Fitting a minibinder to a Novosphingobium protein

This site posed a problem of mixed chemistry. Its helices presented leucines and aromatic rings, which favor burial away from water, close to arginines and acidic residues, which are costly to bury without a polar partner. The target was a DNA-binding domain-containing protein from Novosphingobium, possibly a single domain of it, and the binder was a minibinder of 94 residues. All structures and outcomes here were computed predictions, not laboratory measurements.

Target sequence: MWRADVLAFTILVGPAPQGFVGLDTITPDHLPAIIAREEGADGLHVTIGQGARRARLRFEPGFGRWGCVMLPAERSLRSRRNTAEWFLRTRGGAAEPSPESAYLSSHRRRRLGQLLALFDARRAGATLRQLGARFIDPDLGHVSAAAWADASERKQLRRLLAAADQLVTSTYRRLLRGE

Starting binder: DDDDESFEERRARYRRRIEEVIEEAAEAAGASGSGPATEAIMENFTRDAMRDLLEESASSGSSDDDDDRSFLAELFSRLMMLFSILLELQEEAR

Co-folded model of the target and the binder:
Amino acid sequence: MWRADVLAFTILVGPAPQGFVGLDTITPDHLPAIIAREEGADGLHVTIGQGARRARLRFEPGFGRWGCVMLPAERSLRSRRNTAEWFLRTRGGAAEPSPESAYLSSHRRRRLGQLLALFDARRAGATLRQLGARFIDPDLGHVSAAAWADASERKQLRRLLAAADQLVTSTYRRLLRGE
Amino acid sequence: DDDDESFEERRARYRRRIEEVIEEAAEAAGASGSGPATEAIMENFTRDAMRDLLEESASSGSSDDDDDRSFLAELFSRLMMLFSILLELQEEAR
């Protein structure tokens, strides 16, 4: 289960402020396309939609008078604000991708995961050929030493290794900023 | 009131506090025993956080505990976000 206080693309749903009338309620049972629902200690966690249009909501514990989205005063405010605005505009029926999907697209997620795994495998002592076979083309594990020496995939692997080093030394800071 | 604390003693104190926050966040996120990439990121993050704390302390002219607690609480929140993302990515890469 994802944590609402950690994942900045989470929509924090809370009670309507006192004195506000005419608010559209955000009721868990009326959400479209629920794909996951789980009660946690911090409230009800609901995931709706699919693929690039997935939304993650956490409903504050209490009686079902949820009429607002809360934006904690923290450094993740920009990501939470953008995600809340996207959800409230569309109520889960968006044509455009969520801010999470735009930030961590399926391609970007695969690449980041690949870079982490590549870094770890290198530190465990994998040879360049083993890394090429695992992360680029399995056939590289079966070519001759001469074919490997001439393979264009070696340049591709060097670029991936450089990107893995950059992730560990600097690019992770962009993840912290929600960029 | 920390007039006797040397630069090296302040640096060591800040390192201990930052390391405690990192361990706390890793445990809370379930990231204990993370791989070399995560460990290297934590080392670089520790260096950056220490630099920021030392600059904050020098700018104010004192090591106010309330200011340090506020800074460290923000660090904890951002570390929790980072660990959760890294764990999710590592699971997907399996």

The starting binder met the target with its second and third helices. On the second, binder P36, A37 and A40 lay against target F119, binder I41 against target V168 and Y172, and binder D48 formed a salt bridge with target R173. On the third, binder L86 and L89 covered target L116, while binder E88 and E92 paired with target R109. Each mutant was made from, and compared with, the best design so far, called the template.

The first mutant, L to F at position 89, was predicted to bind much more weakly. Binder L89 had nestled among target R109, L112 and L116, and with phenylalanine there the binder could not be placed reliably. Both side chains are hydrophobic, so shape was the likely difficulty: a broad, rigid ring may not fit where a branched leucine does.

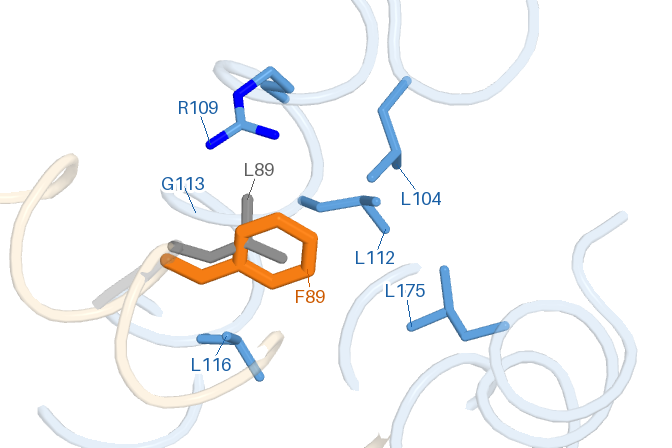
L to F at position 89, overlaid on the template pose, with the old side chain gray, the new one orange, and target residues including R109, L112 and L116 blue. Each close-up shows one of several predicted models, with close polar atoms joined by dashes; a bond that most other predictions lack is treated as absent in the text.

Substituting A to E at position 93 was computed to be unfavorable. Binder A93 had rested on target G113, and the glutamate did the same without finding a salt bridge. Glycine lets a neighboring helix approach closely, which probably suited a methyl group better than a long, charged chain.

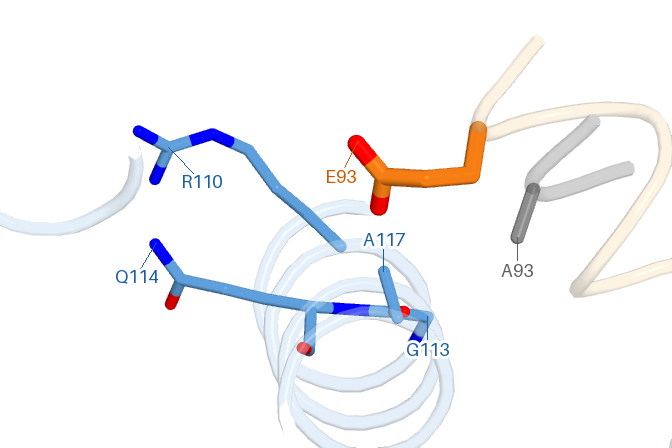
A to E at position 93, near target R110, G113, Q114 and A117.

The mutant with I to R at position 41 was a far poorer predicted binder. Binder I41 had contacted target V168 and Y172, whereas the mutant had no dependable binding geometry. A plausible reason was that arginine would have to give up water around its charge to occupy this largely nonpolar patch.

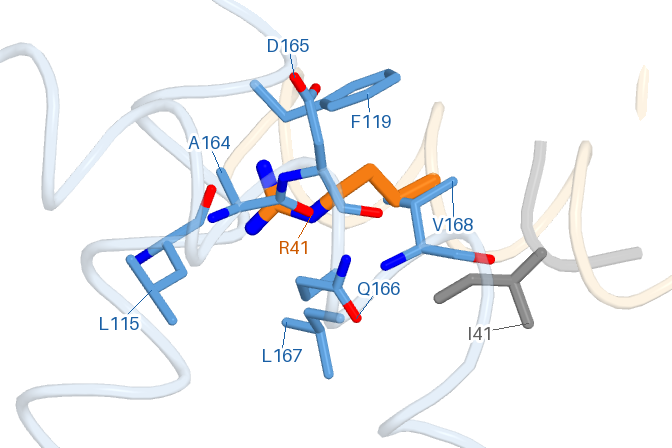
I to R at position 41, overlaid on the template pose near target F119, L167 and V168.

Together, A to S at position 37, R to Q at position 78 and M to S at position 80 had a strongly negative predicted effect. Binder A37 had touched target L116 and F119, with a backbone hydrogen bond to target D120. Binder M80 had lain on target V6, and binder R78 had only grazed the target. The mutant's placement was uncertain. The serines may have weakened nonpolar packing, but no single substitution could be blamed.

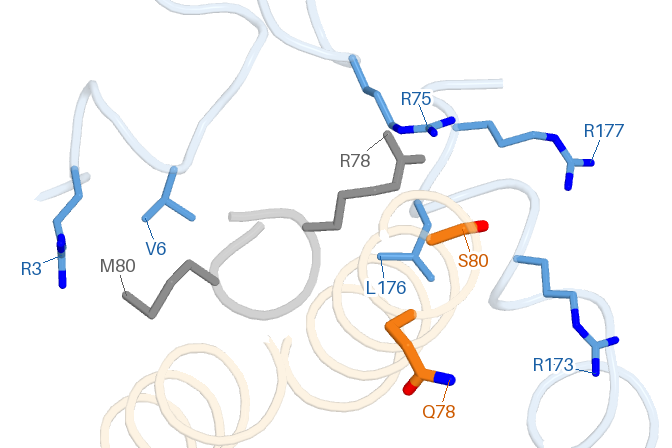
M to S at position 80 and R to Q at position 78, overlaid on the template pose near target V6, R75 and L176.

With I to P at position 85, the design was predicted to bind more weakly. Binder I85 had scarcely reached target L175, so that contact hardly explained why the pose became unreliable. Proline lacks the amide hydrogen needed for helical hydrogen bonding and probably disturbed the third helix. The starting design remained the template.

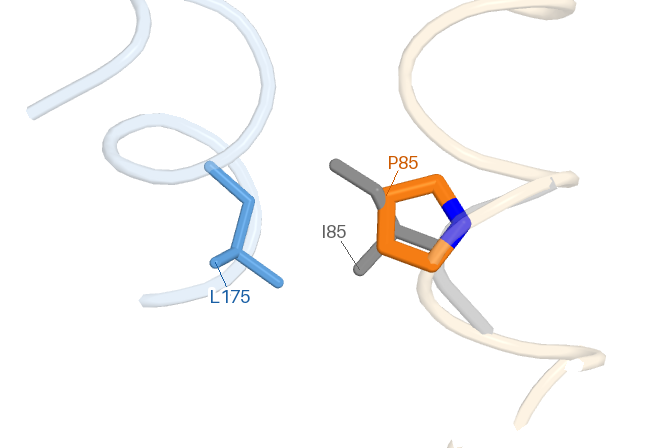
I to P at position 85, overlaid on the template pose beside target L175.

The combination of G to Y at position 35, E to Q at position 74 and M to F at position 81 was predicted to bind more tightly. Binder Y35, like the glycine, only brushed target D120. Binder Q74 lay against target W2, where the glutamate had formed a salt bridge with target R75. Binder F81 kept the methionine's contact with target V6 and also reached target L7 and R56. The whole pose shifted: binder F71 and R78 met target W2, binder R78 hydrogen-bonded to the backbone of target R3, and binder F45 stopped packing against target Y172. The wider reach of the ring at position 81 may have helped, although its contribution was not isolated. All three substitutions entered the template.

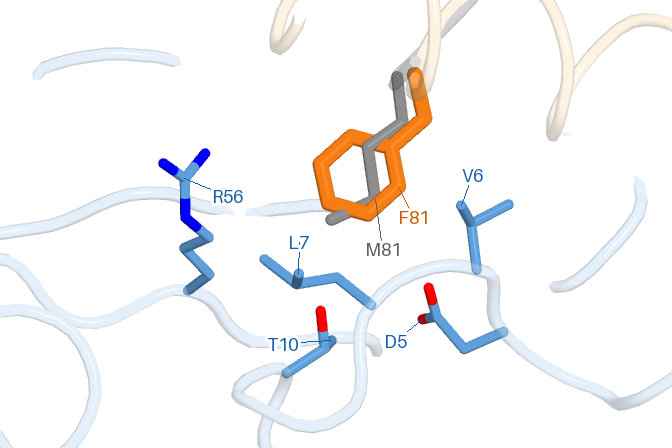
M to F at position 81, with the old binder overlaid on the new pose near target V6, L7 and R56.

A mutant carrying N to H at position 44, L to P at position 75 and A to E at position 93 was computed to be highly unfavorable. Binder N44 had hydrogen-bonded to the backbone of target V168 and leaned on target Y172, binder L75 had skimmed target W2, and binder A93 had sat on target G113. No trustworthy pose emerged. The glutamate had already been unfavorable alone, and a proline within the helix or a lost hydrogen bond could have added to the cost.

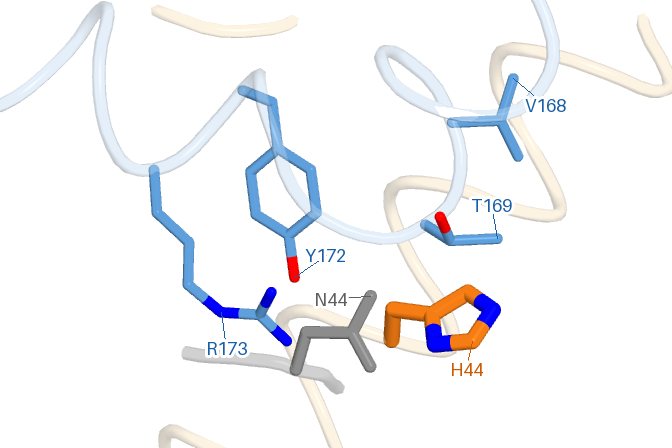
N to H at position 44, near target V168, T169, Y172 and R173.

The predicted effect of I to L at position 41, Q to D at position 74 and E to R at position 92 was strongly negative. In the template, binder I41 met target V168 and Y172, binder Q74 met target W2, and binder E92 paired with target R109. The mutant could not be positioned with confidence. Charge reversal beside target R109 was a reasonable suspect, though the altered branching at position 41 or the new aspartate might also have mattered.

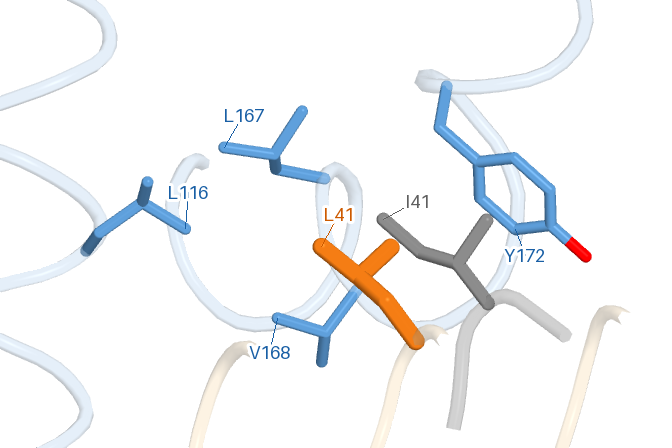
I to L at position 41, near target L116, L167, V168 and Y172.

Combining D to Y at position 48, S to L at position 77 and L to W at position 82 gave a much poorer predicted binder. Binder Y48 lay against target R173 without the aspartate's salt bridge. Binder L77 touched target H45, replacing the serine's hydrogen bond to target D42. Binder W82 extended beyond the leucine's contact with target L176 to target Y172 and L175, and binder F45 regained its packing with target Y172. The added packing apparently did not repay the lost polar interactions, or else the larger side chains crowded the interface.

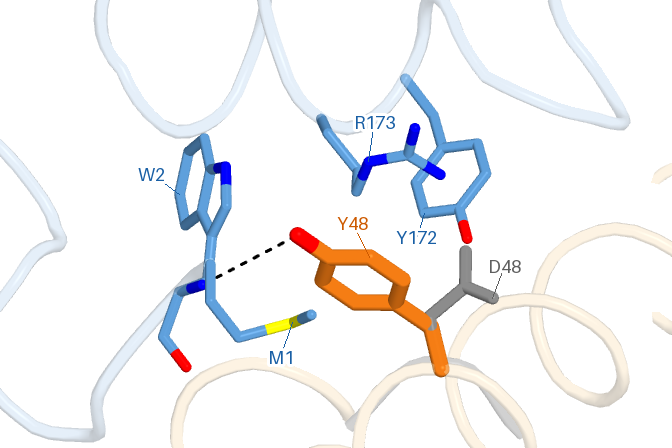
D to Y at position 48, with the old binder overlaid on the new pose near target M1, W2, Y172 and R173.

The substitution F to M at position 45 was computed to be favorable. Binder F45 had touched target V6 and made a backbone hydrogen bond to target Y172, whereas M45 packed against that tyrosine. A flexible methionine may have settled beside the ring more easily than phenylalanine could. Although binder A37 lost contact with target L116, and binder R78 lost its hydrogen bond to target R3, this mutant became the template.

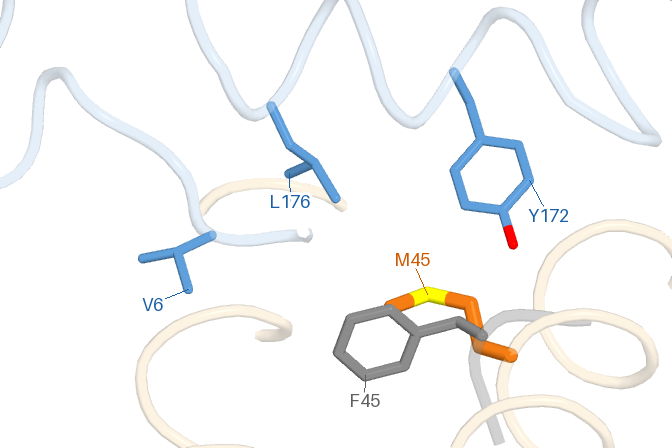
F to M at position 45, near target V6, Y172 and L176.

The mutant with R to E at position 78 was predicted to bind much more tightly. Binder R78 had rested on target W2 and V6. The glutamate formed a salt bridge with target R3 while contacting target V6 and L176, so replacing a like charge near that arginine with an opposite one probably drove the gain. Elsewhere, binder D66 gained packing and a backbone-to-backbone hydrogen bond with target A41, binder R69 paired with target E38, and binder F81 left target R56. The substitution was carried forward in the template.

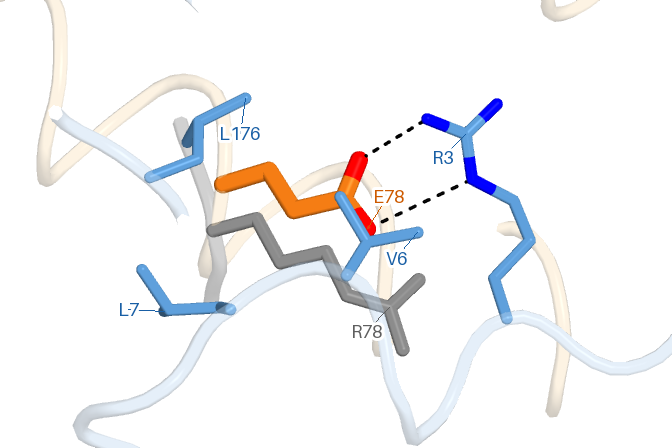
R to E at position 78, with the old binder overlaid on the new pose near target R3, V6, L7 and L176.

Introducing S to Q at position 77, I to L at position 85 and E to W at position 92 had a negative predicted effect. Binder Q77 touched target H45 in place of the serine's backbone hydrogen bond to target R56, and binder L85 kept the contact with target L104. Binder W92 lay on target R110, and the salt bridge to target R109 was gone. Binder Q74 and F81 picked up target D42 and R56, respectively, but the links from binder D66 and R69 to target A41 and E38 disappeared. Polar interactions had again been traded for packing, which may explain the result.

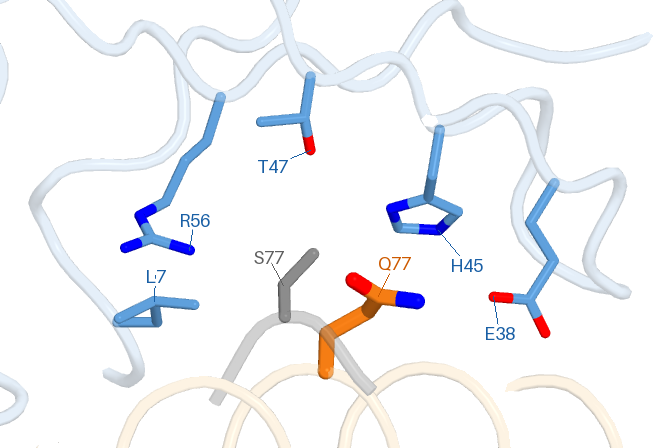
S to Q at position 77, near target E38, H45, T47 and R56.

With A to N at position 37, F to V at position 81 and S to E at position 84, the design was a far poorer predicted binder. Binder A37 had fitted against target F119 and D120, and binder S84 had hydrogen-bonded to target R54. Binder F81 had by now been surrounded by target L7, F9, E100, L175 and L176. The mutant had no reliable pose. Valine may have underfilled that space, but the other two substitutions, both adding bulk, could have shared the blame.

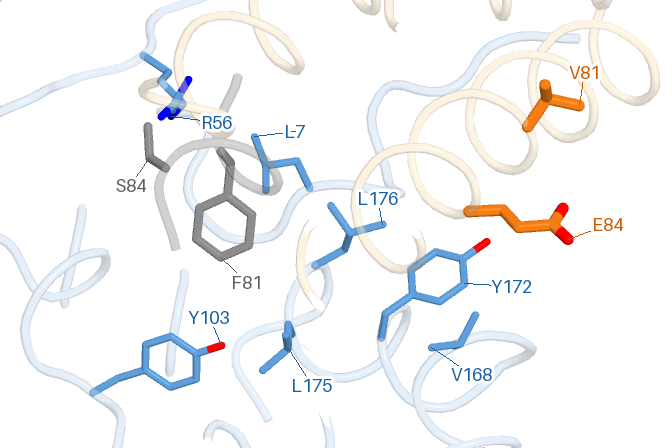
F to V at position 81 and S to E at position 84, overlaid on the template pose near target L7, R56, L175 and L176.

Predicted binding was essentially unchanged by A to V at position 73. Both binder side chains lay against target E38 and H45. Binder D66 and S70 lost their contacts with target A41 and G40, respectively, suggesting that those contacts were not decisive. The template kept its alanine.

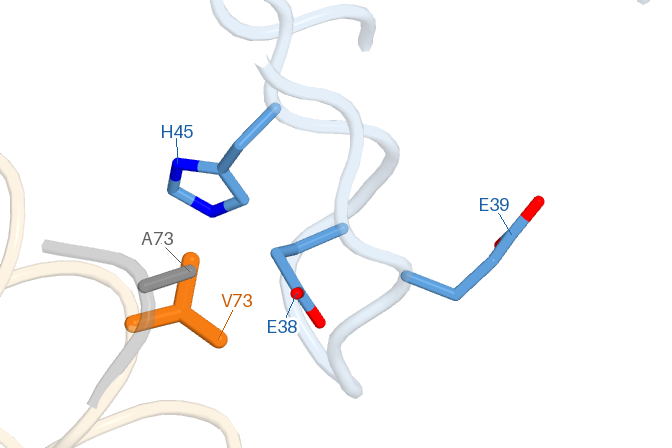
A to V at position 73, near target E38, E39 and H45.

The substitution I to V at position 85 was computed to be about neutral. Binder I85 had packed against target L104, while the shorter valine only grazed target L104 and L175. Binder Q74 gained a hydrogen bond to the backbone of target R3. Either the lost packing mattered little or the new bond offset it, and the template stayed as it was.

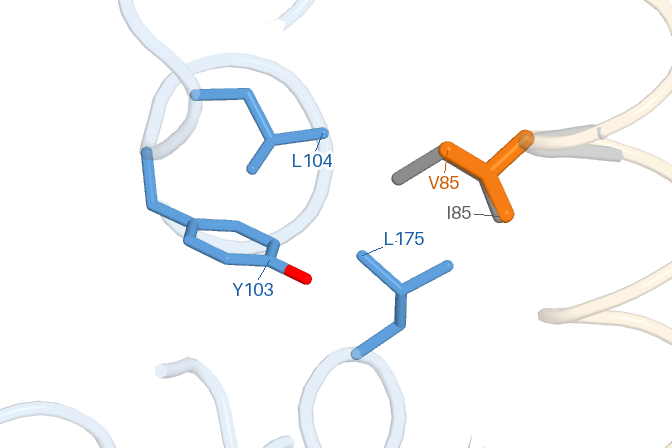
I to V at position 85, near target Y103, L104 and L175.

The best design overall was the template established by R to E at position 78. It carried the new binder residues Y35, M45, Q74, E78 and F81, had a confidently modelled interface, and was predicted to bind much more tightly than the start.

Final binder: DDDDESFEERRARYRRRIEEVIEEAAEAAGASGSYPATEAIMENMTRDAMRDLLEESASSGSSDDDDDRSFLAQLFSELMFLFSILLELQEEAR

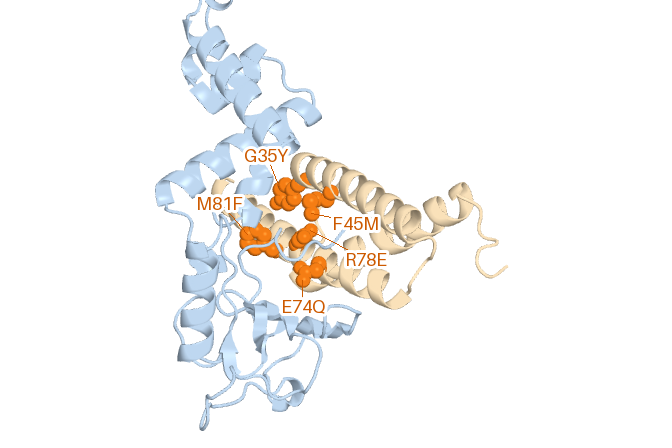
The final complex, with the target pale blue, the binder pale orange, and side chains that differ from the start as orange spheres.

Taken together, the predictions favored nonpolar side chains of closely matched size. On the binder's second helix these were alanine at position 37 against target F119, isoleucine at 41 against target V168 and Y172, and methionine at 45 against target Y172 and L176. On the third they were leucine at 89 against target L112 and L116, alanine at 93 over target G113, and phenylalanine at 81 among target L7, F9, L175 and L176. The evidence for positions 37 and 81 came only from combined substitutions, and positions 73 and 85 tolerated valine.

Around that packing, the predictions favored complementary charge, most clearly glutamate at binder position 78 opposite target R3. Less directly, they supported keeping acids at 48 and 92 opposite target R173 and R109, and small polar residues at 44, 77 and 84. They argued against proline within the third helix, arginine at 41, phenylalanine at 89, glutamate at 93, and exchanging salt bridges for bulky rings.